Scientist: The target is a PadR N-terminal domain-containing transcription regulator: MMRNIFMGFIRIHLLHHASEGEIFGAEMMAELRRHGYLISSGTLYPILHSLEKDGYLTRRDEVVRGKVRKYYRITEKGINALEDAKKKIQELTEEVM

The starting binder is a nanobody, numbered sequentially along its chain: QVKLEESGGGLVQAGGSLRLSCAASERISSDYFMAWFRQAPGAEREFVAVIFWSDGDTYYADSVKGRFTISRDNAKVTVYLQMNNLKREDTAVYFCAVGFDGTPADLLPLLLYWGQGTQVTVSS

Modelled complex:
């Protein structure tokens, strides 16, 4: 149960940061670790891929210092999902806190 | 249920070195990490270092970077913490932990499997 809850929180973190500008995996890994998540690239990158596949993010590739970097932007579907999630977080906080 | 056994703690002079070991009672899935935390008297338990079982990647608390190294045994479910250039502020009980990759560290007691701890004391 708790495992799925934290995977959900990670997805919300990613959507939030993507709503503020383009993001990439290494940047988000550093950000999540700063928030206390002990997370590997093997866990984070499939989550980013899943969000793209489901239409919440779009991806573009760019060569940076000889390596391909995947940049993600939030879609309109992603913005709507983030706003719905924020509403439910507020409701839950009022009920359990 | 996995059981964790730490060893290697003790008394050491400032500037010295110690190596801690933690052995798990059963194999750890690639979805998990093994980590070291520490708790000084009167303080909250704090993160020290983690190694992810999937790819061997590591991450360290700022206070120990460059002095501590976490590693694993390729043949056993054992993690090590090599502690060099030890300081008095490193004095603490050191705990080994196993948790699911992606776990927030600040929820530790309920989400992780913990060892019993091993005392490290750094003297002048």
């Amino acid at each position: 149960m708790m495992r799925n809850i934290f995977m959900g929180f990670i997805r919300i973190h990613l959507l939030h940061h993507a709503s503020e500008g383009e993001i990439f995996g290494a940047e988000m890994m550093a950000e999540l670790r700063r928030h206390g998540y002990l997370i590997s690239s093997g866990t984070l990158y499939p989550i980013l891929h899943s969000l793209e596949k489901d239409g919440y993010l779009t991806r573009r590739d760019e060569v940076v210092r000889g390596k391909v970097r995947k940049y993600y932007r939030i879609t309109e579907k992603g913005i709507n999902a983030l706003e719905d999630a924020k509403k439910k977080i507020q409701e839950l906080t009022e009920e359990v806190m | 249920q996995v059981k964790l056994e730490e060893s290697g703690g003790g008394l050491v002079q400032a500037g010295g070195s110690l190596r801690l070991s933690c052995a798990a009672s059963e194999r750890i899935s690639s979805d998990y990490f093994m980590a070291w935390f520490r708790q000084a008297p009167g303080a909250e338990r704090e993160f020290v270092a983690v190694i992810f079982w999937s790819d061997g990647d590591t991450y360290y608390a700022d206070s120990v970077k460059g002095r501590f190294t976490i590693s694993r045994d390729n043949a056993k479910v054992t993690v090590y913490l090599q502690m060099n250039n030890l300081k008095r502020e490193d004095t603490a009980v050191y705990f080994c932990a196993v948790g699911f990759d992606g776990t927030p560290a600040d929820l530790l007691p309920l989400l992780l499997y913990w060892g019993q701890g091993t005392q490290v004391t750094v003297s002048s």

Colleague: Every structure, and every gain, loss or tie in binding, is a computed estimate rather than a measurement.

Scientist: The first step is L111F in the binder's CDR3, where the leucine rests against target M2 and F6. Can I order it without worrying about losing binding?

Colleague: Yes, binding is predicted to improve. The phenylalanine meets the same residues, and its broader ring probably covers that hydrophobic patch more fully. L111F joins the best design so far, which is always the base and the comparison for the next step.

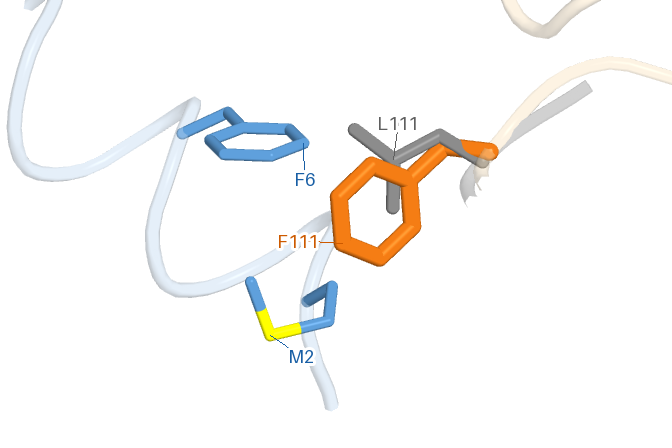
L111F beside target M2 and F6, with the old side chain in gray, the new one in orange and target residues in blue. Throughout, dashed lines are the polar contacts of just the one model drawn; the description keeps to bonds found in a majority of the models.

Scientist: P104 in CDR3 lies against target F6 and Y37. In what direction, if any, would P104D move binding?

Colleague: Sharply downward, by prediction. The aspartate finds no lasting contact, the binder shifts, and its F100 comes away from target R3. Proline likely both stiffens the loop and offers the aromatic rings a nonpolar surface, and aspartate does neither. The proline stays.

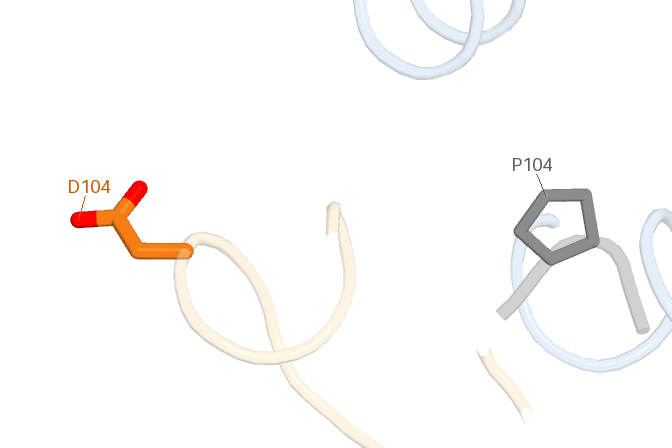
P104D, with the old binder laid onto the new pose and no target residue near enough to draw.

Scientist: D101 in CDR3 touches target I39 and S40, and hydrogen-bonds to T43 and to both the side chain and backbone of S40. Is binding lower or higher after D101L?

Colleague: Much lower in the prediction, with no reliable placement of the binder. Leucine is about the same size, but its side chain cannot accept hydrogen bonds, so the likely cause is the loss of that polar anchor. D101 remains.

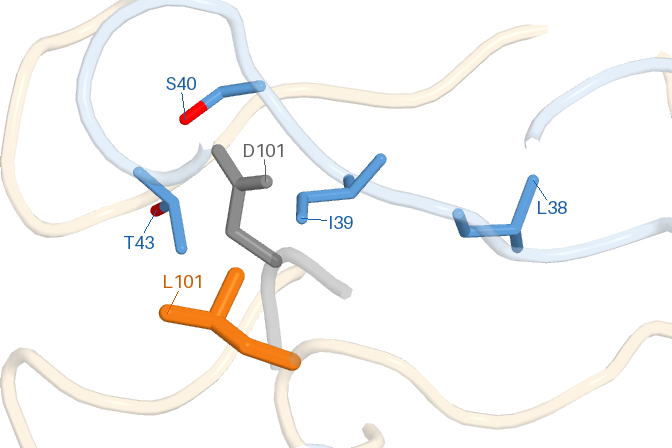
D101L with target L38, I39, S40 and T43.

Scientist: F52 in CDR2 spans target R33, L38, I39 and S40, while D106 in CDR3 touches target G36. Would F52P+D106Y tighten or loosen the grip?

Colleague: It is expected to loosen it greatly, so neither is kept. P52 reaches only S40, and Y106 just grazes target H35 and G36, although binder F111 gains contact with L38. Losing the broad ring is a plausible cause, but this step cannot separate the mutations.

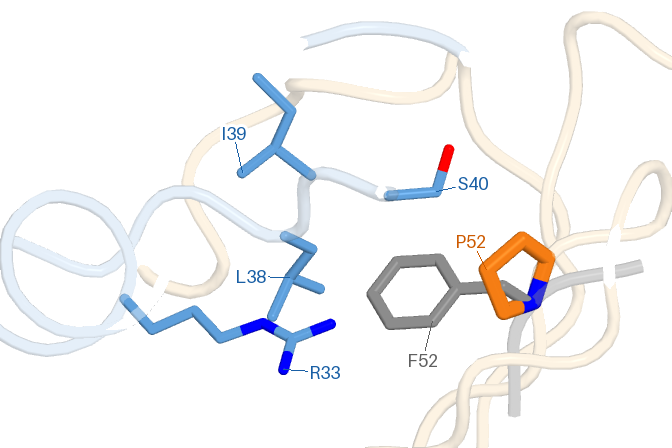
The F52P mutation with target R33, L38, I39 and S40.

Scientist: T103 in CDR3 makes a backbone-to-backbone hydrogen bond with target L38. Does T103I disrupt the association?

Colleague: No, the predicted association is essentially unaffected. The backbone bond survives, presumably because it doesn't depend on the side chain, and isoleucine is branched like threonine. Binder D101 adds a backbone hydrogen bond to target R3, and F111 touches L38, but with no net gain we stay with threonine.

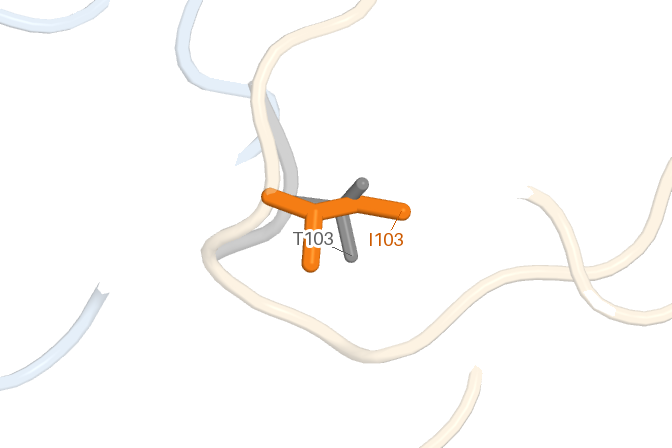
T103I, with no target residue close enough to be drawn.

Scientist: Y59 in CDR2 leans on target R33. Would you keep the Y59R variant or drop it?

Colleague: Drop it; predicted binding suffers badly, and the binder has no dependable pose. An aromatic ring makes a good partner for an arginine side chain. The mutation probably removes that pairing and sets a positive charge against R33 instead.

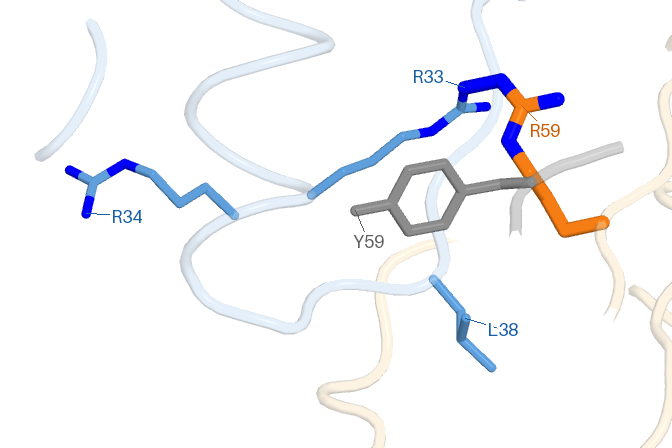
Y59R with target R33, R34 and L38.

Scientist: Next, that same tyrosine against target R33 changes along with G102 in CDR3, whose backbone hydrogen-bonds to that of target L38. Can I order Y59P+G102I without risking binding?

Colleague: No, binding likely drops a long way, and both are discarded. No convincing complex emerges. Proline removes the ring and could distort the binder's strand, while isoleucine adds bulk where the two backbones meet. Either could be responsible.

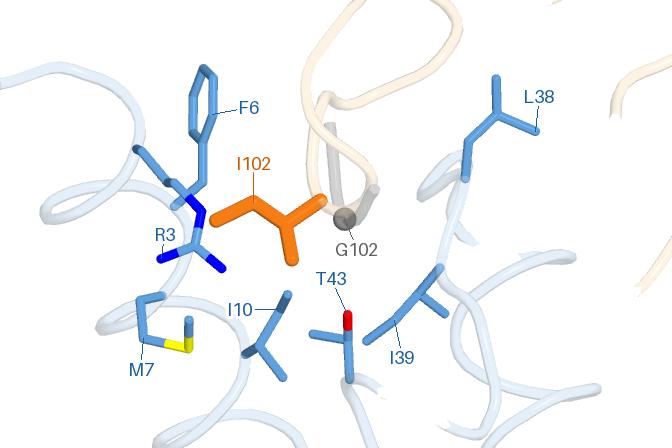
The G102I mutation with target R3, F6, M7, I10, L38, I39 and T43.

Scientist: D57 in CDR2 forms a salt bridge with target R33, and G102 has its backbone bond to L38. Which way, if any, would D57E+G102K move binding?

Colleague: Steeply downward in the model, which leaves the binder's position uncertain. Glutamate keeps the charge but lengthens the reach, and lysine brings a long, positive side chain into glycine's space. I can't divide the blame, and neither carries forward.

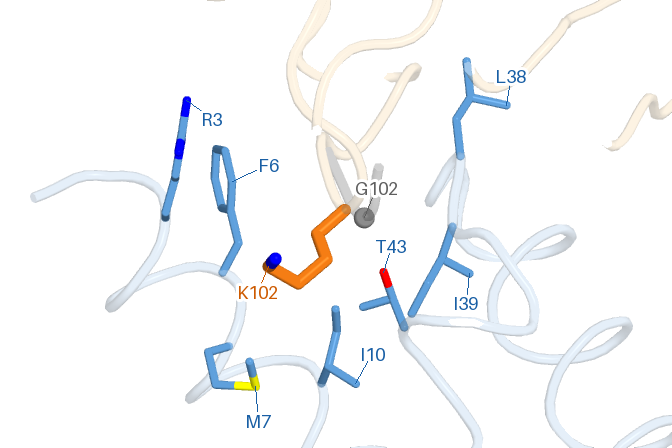
The G102K mutation with target R3, F6, M7, I10, L38, I39 and T43.

Scientist: The binder's F33, in CDR1, contacts target L38, and L108 in CDR3 contacts target F6. Is binding lower or higher after F33L+L108H?

Colleague: Higher, according to the prediction, and both enter the best design so far. L33 still touches L38, while H108 has no persistent contact with the target. The smaller leucine may fit better around L38, but the contacts don't explain the gain, and neither mutation can claim it alone.

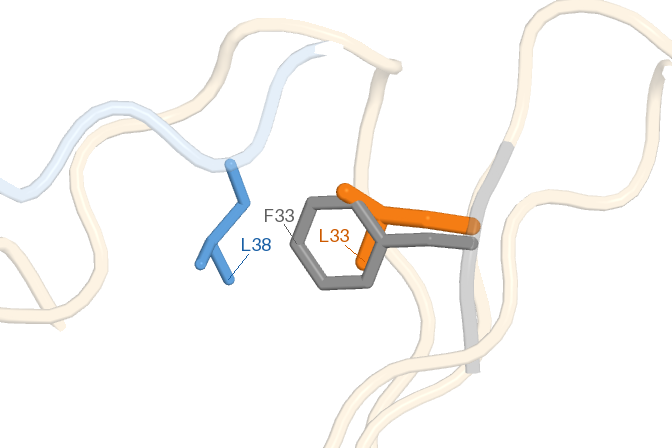
The binder's F33L mutation beside target L38.

Scientist: Back to F52, which covers target R33, L38, I39 and S40. Would F52I tighten or loosen the grip?

Colleague: Loosen it considerably, the prediction says, so phenylalanine stays. Isoleucine retains only S40, just as proline did. With this mutation made alone, it seems that being hydrophobic is not enough, and the position needs the reach and flat face of the ring.

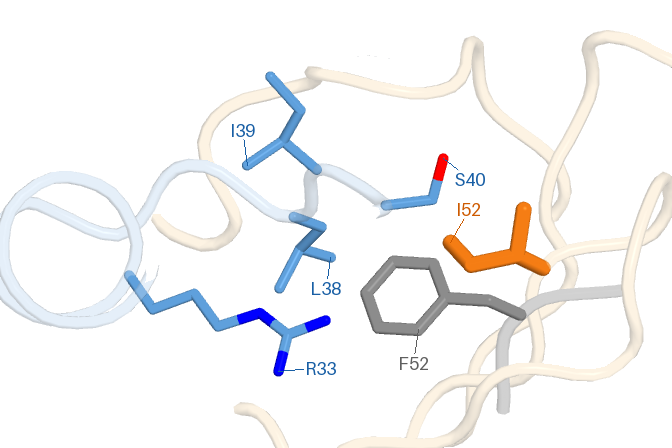
F52I with target R33, L38, I39 and S40.

Scientist: D101 hydrogen-bonds to target S40 and T43, and T103 bonds to target L38 through the backbone. Does D101I+T103D disrupt the association?

Colleague: Yes, it is predicted to be severely disrupted, with no trustworthy pose, and we keep neither. Like leucine earlier, isoleucine cannot replace the hydrogen bonds of the aspartate side chain. That could be enough, and an aspartate at 103 evidently doesn't rescue it, though its own effect is unknown.

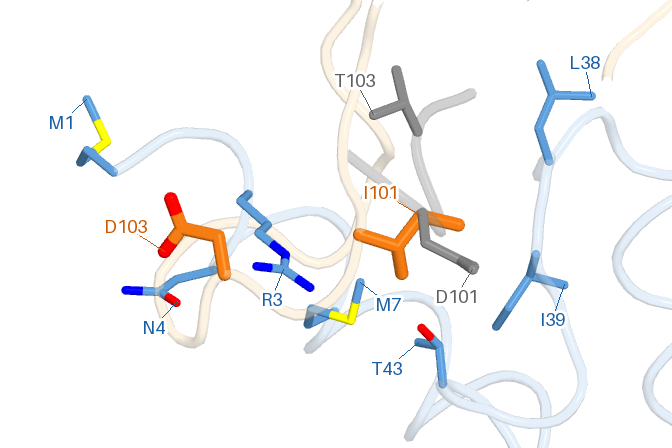
D101I+T103D laid onto the earlier design's pose, with target M1, R3, N4, M7, L38, I39 and T43.

Scientist: Now G102 changes by itself, starting from just its backbone bond to target L38. Would you keep G102R or drop it?

Colleague: Drop it; computed binding suffers. The backbone bond holds, and the arginine reaches target M7, I10 and I39, but it also comes near the like charge of target R3. Repulsion may contribute, though crowding of the loop would also fit the earlier variants carrying isoleucine or lysine here.

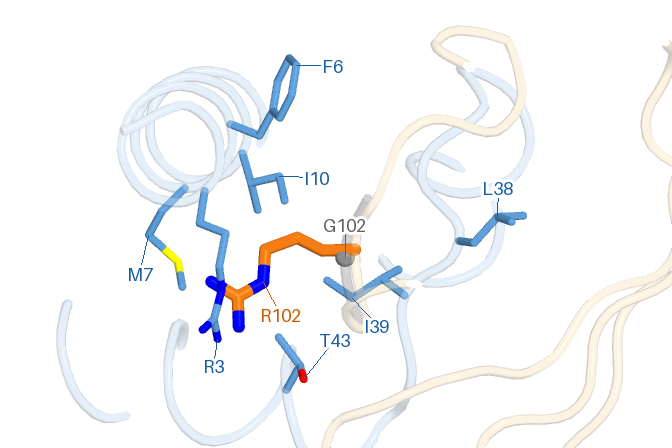
G102R with target R3, F6, M7, I10, L38, I39 and T43.

Scientist: V50 in CDR2 sits against target L38. Can I order V50I without worrying about binding?

Colleague: No, a large drop is predicted, so valine stays. Isoleucine still touches L38, but the binder's framework residue F47 loses its contact with that leucine while Y59 gains one. The pocket around L38 seems snug enough that one extra carbon rearranges it.

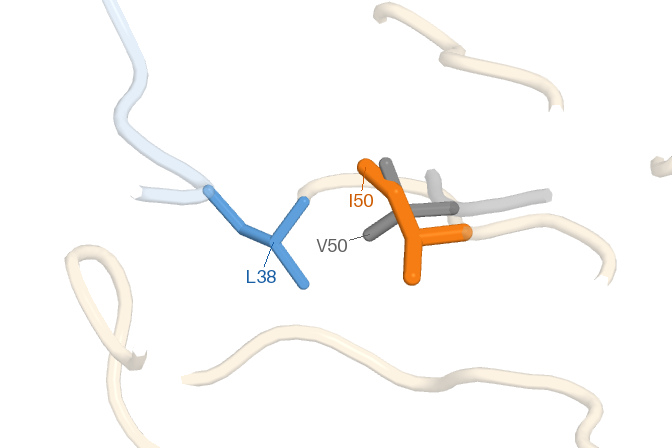
V50I beside target L38.

Scientist: In the best design so far, binder L33 and F111 both touch target L38. In what direction, if any, would L33F+F111S move binding?

Colleague: Downward, as modelled, and neither is adopted. The restored F33 still meets L38, but S111 only brushes target F6. Binder F52 also loses target R33, and L110 loses M2 and F6. Serine probably leaves a hydrophobic gap, although the reversal at 33 may share the blame.

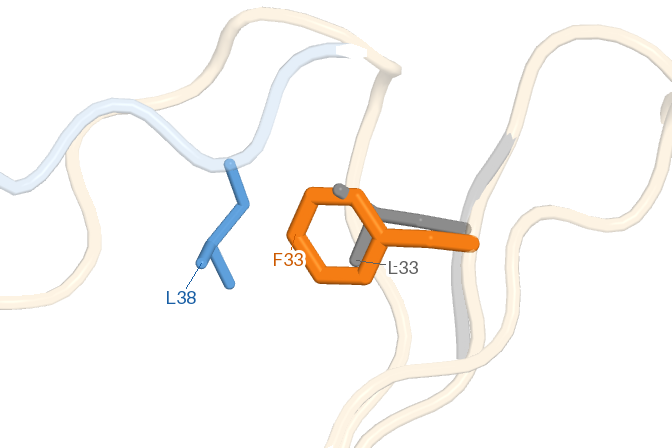
The binder's L33F mutation beside target L38.

Scientist: What about threonine at G102, the glycine with the backbone bond to target L38? Is binding lower or higher after G102T?

Colleague: Predicted binding is lower, and glycine stays. Threonine keeps the bond and adds contacts with target I10 and I39, while binder F52 loses target R33. Since an uncharged residue also does worse, charge can't be the whole story. The loop probably needs glycine's small size or backbone freedom.

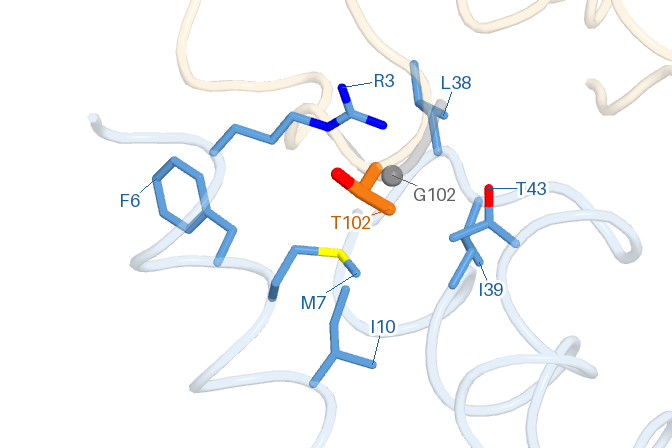
G102T with target R3, F6, M7, I10, L38, I39 and T43.

Scientist: In CDR3, F100 lies against target R3, and L107 currently has no stable contact with the target. Would F100R+L107Q tighten or loosen the grip?

Colleague: It is predicted to tighten it, and both join the best design so far. R100 stays against R3 despite their like charges, and Q107 reaches target F6. Binder S54 gains a hydrogen bond to S40, and D101 a backbone one to R3. Meanwhile, binder D31 loses its salt bridge with R3, and L110 loses M2. The new contacts may outweigh those losses, but I can't credit either mutation separately.

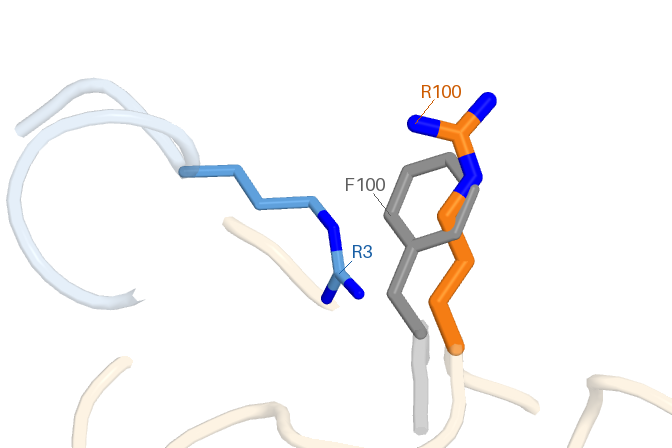
The F100R mutation beside target R3.

Scientist: Binder R100 now sits against target R3, and F111 against target L38. Does R100W+F111W disrupt the association?

Colleague: Yes, the prediction is a weaker association, so both are set aside. Each tryptophan keeps its predecessor's partner. Binder Y59 gains L38 and L110 regains M2, but D101 loses its backbone hydrogen bond to R3. The bulkier rings may nudge the loop out of place, and removing the like charges doesn't make up the difference.

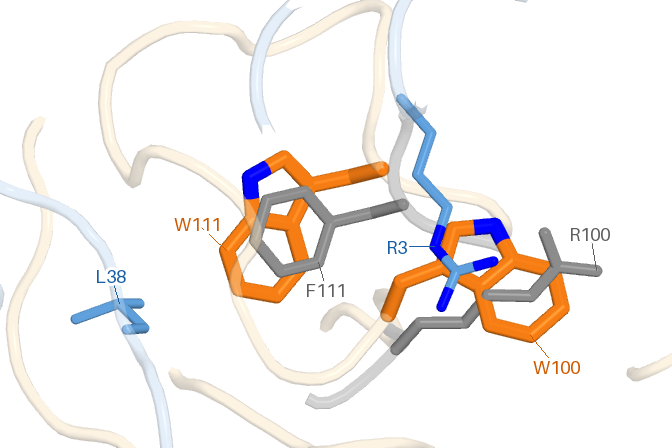
R100W+F111W with target R3 and L38.

Scientist: Which design is best overall?

Colleague: The one carrying F33L+F100R+L107Q+L108H+L111F. It is predicted to bind far better than the start, with a confidently modelled interface: QVKLEESGGGLVQAGGSLRLSCAASERISSDYLMAWFRQAPGAEREFVAVIFWSDGDTYYADSVKGRFTISRDNAKVTVYLQMNNLKREDTAVYFCAVGRDGTPADQHPLFLYWGQGTQVTVSS

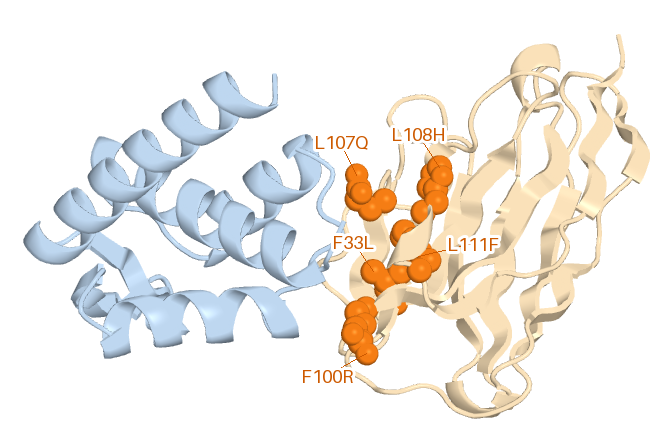
The whole final complex, with the target in pale blue, the binder in pale orange and side chains that differ from the start as orange spheres.

Scientist: So what does this target want from a binder?

Colleague: The predictions favor a close fit to its loop from G36 to S40. Target L38 sits among the binder's hydrophobic L33, F47, V50, F52, A105 and F111, and its backbone pairs with G102 and T103, while A105 bonds to the backbone of G36. Target S40 and T43 call for hydrogen-bonding partners, above all aspartate at 101. Target R33 is met by the acidic D57 and by aromatic rings at 52 and 59. Proline at 104 covers target F6 and Y37, and phenylalanine is preferred to leucine at 111.

The predictions argue against replacing D101 with a hydrophobic residue, removing the rings at 52 or 59, putting aspartate at 104, enlarging V50 or giving G102 a side chain. Position 103 tolerates isoleucine, and the benefits at 33, 100, 107 and 108 are seen only in pairs. Extra contacts alone do not promise better predicted binding; the favored designs preserve the fit around L38 and the hydrogen bonds beside it.